Side-chain changes in an antibody Fv modelled against a fungal BTB domain-containing protein

The target is a BTB domain-containing protein from Rhizophagus irregularis, possibly just one domain of it: MYTGRVKDVLTDLEEWIDLLYGSSRFIIPFLIQKCEKSISKYVNNDNVEEITKIATDCGAEQLLRYCQKLESKNRDALYLLDI

The starting Fv, numbered sequentially along each chain, is: VH: EVQLVESGGGLIQPGGSLRLSCAASGLTSFGSVWSWVRQAPGKGLEWVSVILGGSPTRYADSVKGRFTISRDNSKNTLYLQMNSLRAEDTAVYYCARAYKDDESWGQGTLVTVSS VL: DIQMTQSPSSLSASVGDRVTITCQASQDISKYLNWYQQKPGKAPKLLIYDASSLQTGVPSRFSGSGSGTDFTFTISSLQPEDIATYYCQQVNNGVLTFGQGTRLEIK

All structures and binding outcomes here come from computation, not measurement.

VH p.Leu52Phe/p.Ala98Tyr is predicted to tighten the binder's hold on the target. VH Phe52 keeps leucine's contacts with target Leu19, Gly22 and Leu31, and trades Ser23 for Phe26 and Ile28. VH Tyr98 meets target Phe26, as alanine did, and also Arg25, although VH Lys100 loses its backbone hydrogen bond to that arginine. Larger rings plausibly cover this mostly nonpolar surface better, but neither change can be credited alone. The mutant becomes the baseline.

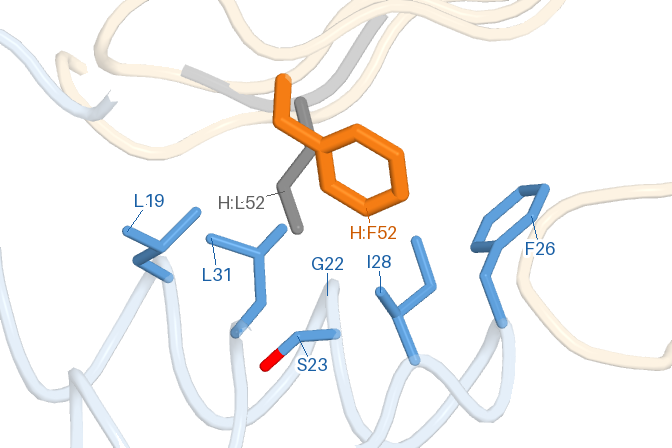
VH p.Leu52Phe near target Leu19, Phe26, Ile28 and Leu31, with the old binder laid onto the new pose, the old side chain gray, the new one orange and target residues blue. Each close-up shows one of several predicted models, with close polar atoms joined by dashes; the text counts only contacts that most of the models share.

Predicted binding after VH p.Lys100Met is stronger. Lysine lay against only target Tyr21, whereas methionine also reaches Ile17 and Asp18 and donates a backbone hydrogen bond to Asp18. VH Pro56 gains target Phe30, and VH Asp101 gains Tyr21. A flexible, uncharged chain probably settles along this helix more easily than a charged one. The change is carried forward.

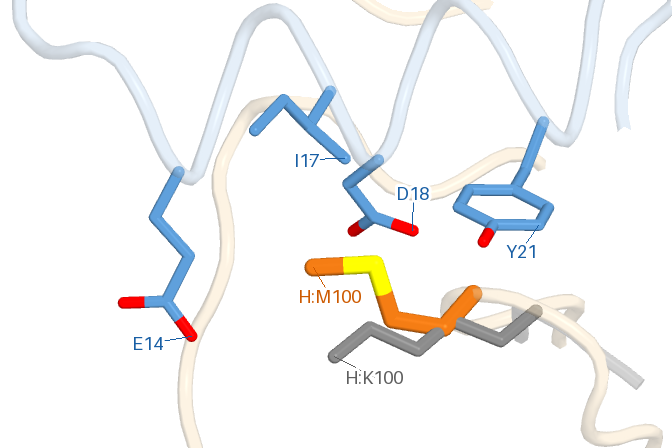
VH p.Lys100Met beside target Glu14, Ile17, Asp18 and Tyr21.

The VH p.Gly31Arg/p.Tyr98Trp mutant is computed to perform far worse than the baseline. VH Gly31 had skimmed target Glu15, Asp18 and Leu19, and VH Tyr98 had rested on Phe26. The mutant cannot be placed reliably, so its contacts are unknown. Either added bulk could crowd the interface, however attractive arginine looks near acidic residues.

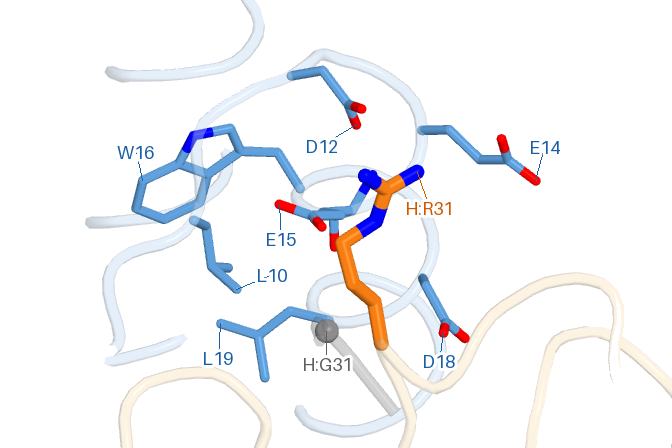
VH p.Gly31Arg laid onto the earlier design's pose, near target Glu15, Asp18 and Leu19.

VH p.Gly31Ser/p.Tyr99Asp probably leaves the binder attached less tightly in the model. VH Ser31 only brushes target Asp18. VH Tyr99 had hydrogen-bonded to target Glu14 and leaned on Asp18, but aspartate makes no lasting contact. VH Met100 also loses its packing against Asp18, and VH Asp101 leaves Tyr21. Repulsion between carboxylates is a reasonable suspect, though the serine may contribute.

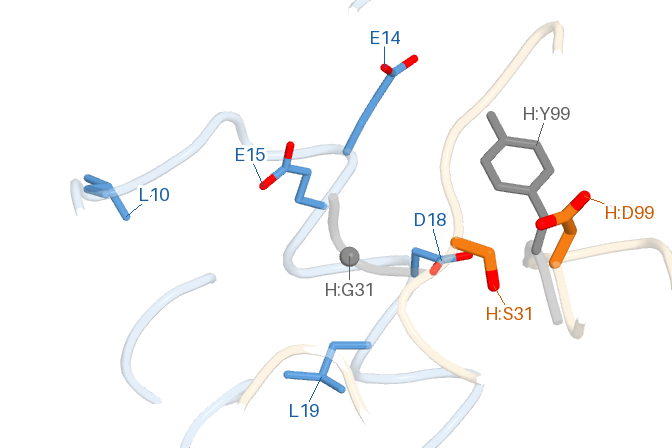
VH p.Gly31Ser/p.Tyr99Asp near target Glu14, Glu15, Asp18 and Leu19.

It would seem that VH p.Arg58Ile lowers predicted affinity. Arginine grazed target Ile28 and Phe30, while isoleucine meets Met1 and Tyr2. VH Gly54 and Pro56 also engage the target's N-terminal stretch, at Lys7 and Val6. Meanwhile VH Ser32 and Met100 lose hydrogen bonds to target Asp18, and the new contacts apparently fail to compensate. The baseline stands.

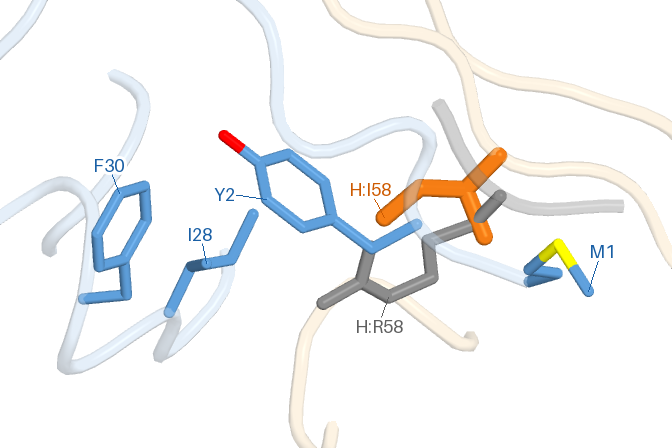
VH p.Arg58Ile with target Met1, Tyr2, Ile28 and Phe30.

VH p.Val33Gln leaves the modelled hold about as it was. Valine touched target Gly22 and Phe26; glutamine touches Leu19 and Gly22 and hydrogen-bonds to the Asp18 backbone. VH Phe52 gains target Gly22, but VH Ser32 loses its bond to Asp18 and VH Pro56 leaves target Phe30. Gains and losses appear to cancel, and the change is not kept.

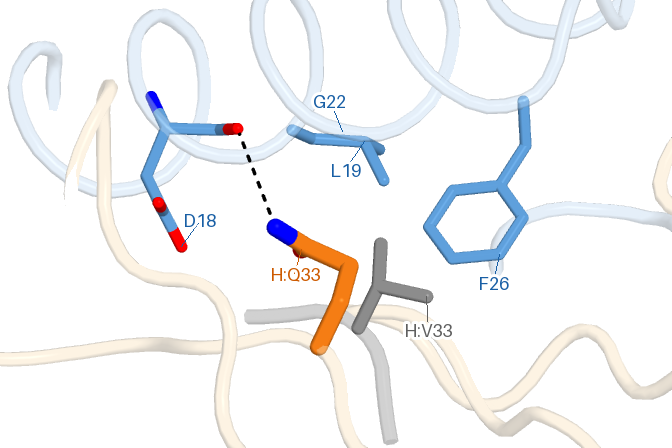
VH p.Val33Gln beside target Asp18, Leu19, Gly22 and Phe26.

Binding after VH p.Phe52Tyr/p.Tyr99His is expected to be weaker. VH Tyr52 retains target Phe26, Ile28 and Leu31 but loses Leu19. VH His99 stays against target Asp18 and hydrogen-bonds to it instead of Glu14. VH Val50 slips off target Phe26, and VH Asp101 off Tyr21. A hydroxyl may be unwelcome in the nonpolar patch, although histidine could equally be responsible.

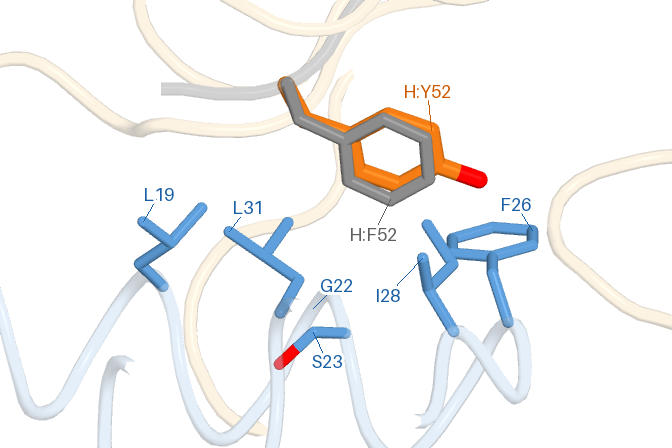
VH p.Phe52Tyr among target Leu19, Phe26, Ile28 and Leu31.

The VH p.Gly53Ser mutant is predicted to perform about on par with the baseline. Glycine and serine both make only glancing contact with target Leu19. A small side chain seems tolerated here without adding anything, and glycine stays.

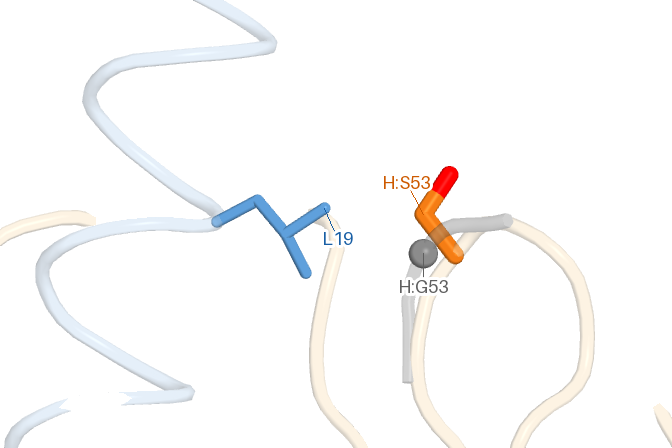
VH p.Gly53Ser next to target Leu19.

VH p.Val33Lys/VL p.Asn34Trp is likely, by computation, to leave the binder holding far less tightly. VH Val33 had sat against target Gly22 and Phe26, while VL Asn34 had no persistent target contact. No dependable complex emerges. Lysine might bury a charge, or tryptophan might disturb the pairing of VH with VL, and this mutant cannot separate those possibilities.

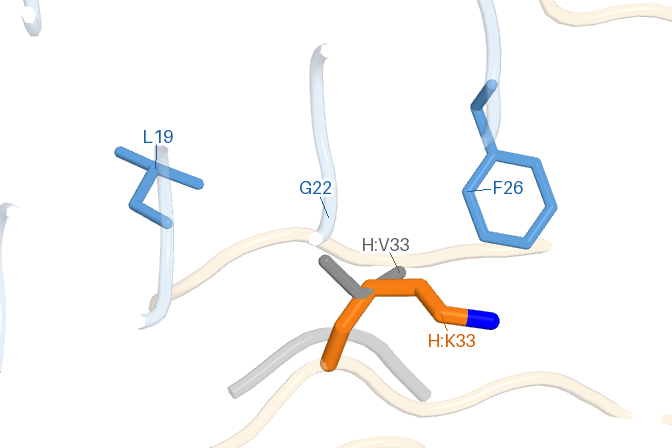
VH p.Val33Lys laid onto the earlier design's pose, near target Leu19, Gly22 and Phe26.

VH p.Tyr98Asp appears to leave computed affinity far lower. Aspartate forms a salt bridge with target Arg25 but gives up tyrosine's contact with Phe26. Because this change comes alone, it suggests that covering Phe26 is worth much more than the ion pair, which must repay the cost of stripping water from both charges.

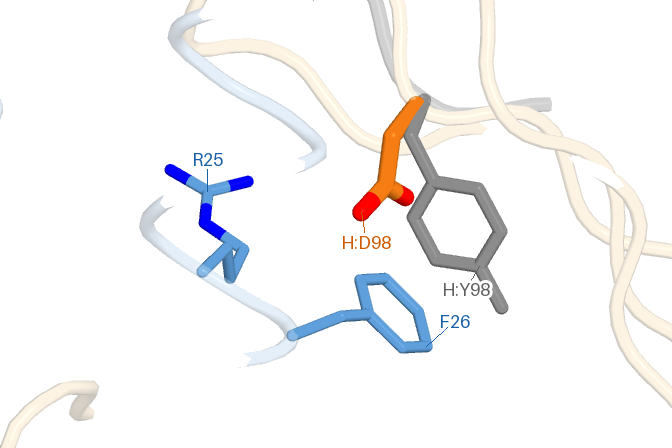
VH p.Tyr98Asp with target Arg25 and Phe26.

VH p.Ser29Lys/VL p.Tyr32Phe/VL p.Gly94Asn greatly loosens the predicted hold. In the baseline, VH Ser29 hydrogen-bonds to target Asp18, VL Tyr32 lies against Ile27, and VL Gly94 bonds backbone to backbone with Phe26. The mutant's placement is too uncertain to interpret. Glycine may permit a loop shape that asparagine resists, but any of the changes could be at fault.

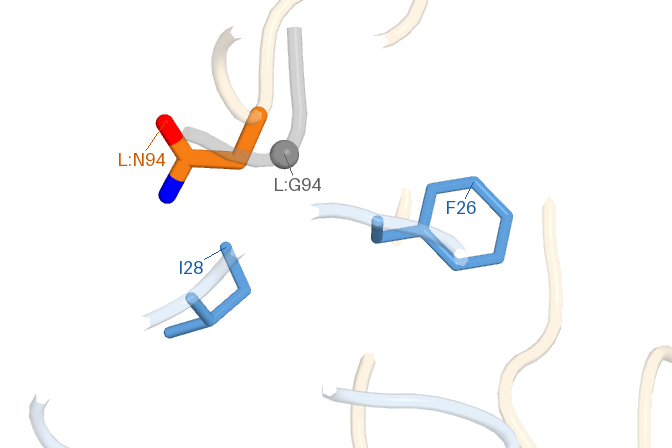
VL p.Gly94Asn laid onto the earlier design's pose, near target Phe26 and Ile28.

Modelled binding after VH p.Phe52Leu/p.Met100Ile is much weaker. Restoring leucine at VH 52 keeps target Ile28 and Leu31 but loses Leu19 and Phe26. VH Ile100 retains only target Tyr21, giving up Ile17, Asp18 and the backbone hydrogen bond, and VH Asp101 leaves Tyr21. Both replacements are hydrophobic, so reach and shape seem to matter as well. The baseline again stands.

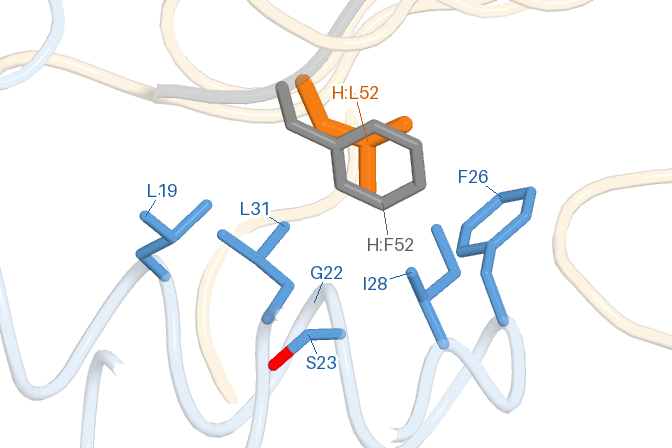
VH p.Phe52Leu among target Leu19, Phe26, Ile28 and Leu31.

The VH p.Val33Gln/p.Pro56Trp/p.Arg58Gly mutant performs far better than the baseline in the prediction, and the binder shifts on the target. VH Gln33 keeps valine's contacts with target Gly22 and Phe26 and hydrogen-bonds to Arg25. VH Trp56 covers target Leu19, Ile28 and Leu31, where proline met Phe30 and Leu31. VH Gly58 gives up arginine's faint contacts. VH Phe30 gains target Leu10, Glu14 and Ile17, while VH Ser32 and Tyr99 lose interactions with Asp18.

Glutamine alone made little difference, so the gain probably needs one or both of the other changes. Tryptophan may extend the nonpolar cover while glycine makes room for it. This mutant is the new baseline.

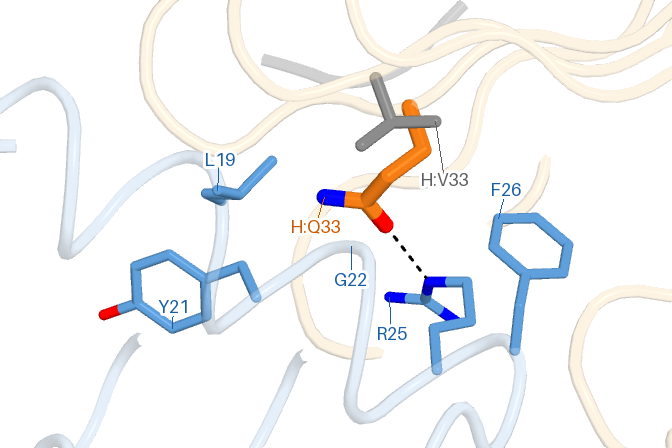
VH p.Val33Gln near target Tyr21, Gly22, Arg25 and Phe26.

VH p.Gly31Ser/p.Phe52Ile/p.Met100Gly probably makes the modelled binder grip less tightly. VH Ser31 touches target Asp18 but lacks glycine's backbone hydrogen bond to it. VH Ile52 keeps target Leu19, Gly22 and Phe26 but loses Ser23, Ile28 and Leu31. VH Gly100 preserves the backbone bond that methionine makes to target Arg25 in this pose, but cannot reach Tyr21. VH Phe30 loses target Glu14, Ile17 and Asp18. Thinner packing at several sites is the likely cost.

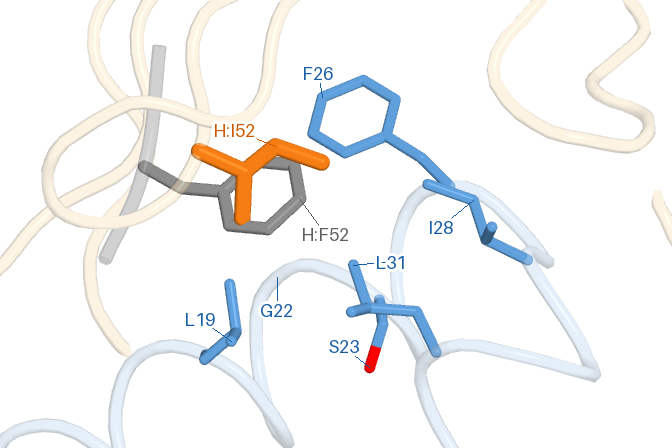
VH p.Phe52Ile among target Leu19, Gly22, Ser23, Phe26, Ile28 and Leu31.

It would seem that VH p.Gly53Pro/p.Tyr99Pro sharply reduces predicted affinity. VH Gly53 had only skirted target Asp18 and Leu19, and VH Tyr99 had just brushed Arg25, yet the mutant yields no trustworthy complex. Proline restricts the backbone and removes its amide hydrogen, so either change could distort a loop that carries important neighbours.

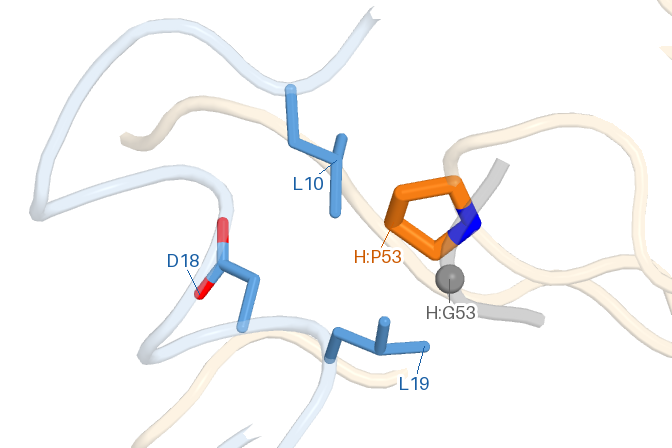
VH p.Gly53Pro laid onto the earlier design's pose, near target Leu10, Asp18 and Leu19.

VH p.Ser29Thr/p.Ser32Val tightens the predicted hold relative to the baseline. VH Ser29 grazed target Val6, and threonine has no stable partner. At VH 32, serine and valine alike only brush target Asp18. The contacts do not explain the gain, though branched side chains might steady the loop. Both changes are kept.

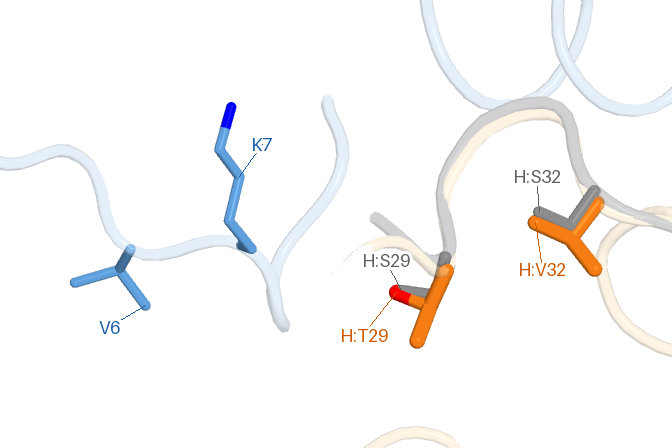
VH p.Ser29Thr/p.Ser32Val with target Val6 and Lys7.

This last mutant is the best overall, with a confidently modelled interface and far better predicted binding than the start. It carries VH p.Ser29Thr/p.Ser32Val/p.Val33Gln/p.Leu52Phe/p.Pro56Trp/p.Arg58Gly/p.Ala98Tyr/p.Lys100Met and an unchanged VL: VH: EVQLVESGGGLIQPGGSLRLSCAASGLTTFGVQWSWVRQAPGKGLEWVSVIFGGSWTGYADSVKGRFTISRDNSKNTLYLQMNSLRAEDTAVYYCARYYMDDESWGQGTLVTVSS VL: DIQMTQSPSSLSASVGDRVTITCQASQDISKYLNWYQQKPGKAPKLLIYDASSLQTGVPSRFSGSGSGTDFTFTISSLQPEDIATYYCQQVNNGVLTFGQGTRLEIK

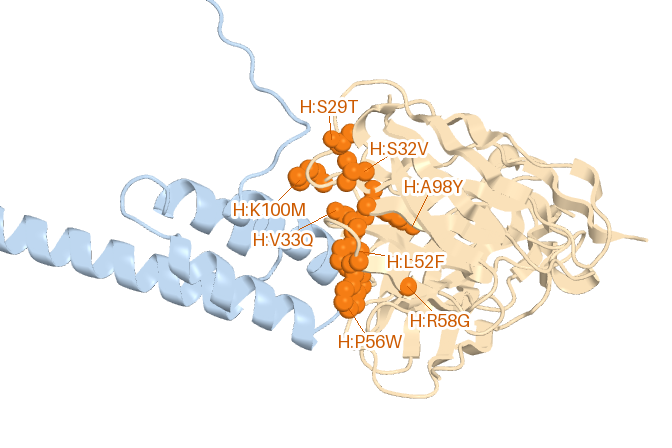
The whole final complex, with the target pale blue, the binder pale orange and side chains that differ from the start as orange spheres.

The predictions favor aromatic cover for the target's nonpolar surface: VH Phe52 and Trp56 over Leu19, Ile28 and Leu31, and VH Tyr98 against Arg25 and Phe26. Target Phe26 is central, also meeting VH Gln33, Val50 and Phe52 and VL Val91 and Leu96. Along the target helix, they favor flexible, uncharged VH Met100 at Tyr21, VH Phe30 beside Ile17, and a neutral hydrogen-bonding side chain at VH 33 for Arg25, accompanied by Trp56 and Gly58. The best design also keeps backbone bonds from VH Gly31 to target Asp18, and from VL Asn93 and Gly94 to target Ile27 and Phe26.

The clearest thing to avoid is trading the ring at VH 98 for a salt bridge, and isoleucine at VH 58 is also disfavored. On the less certain evidence of combined changes, the predictions discourage replacing VH Gly31, Phe52 or Met100, placing aspartate near target Glu14 and Asp18, and putting proline into the contact loops.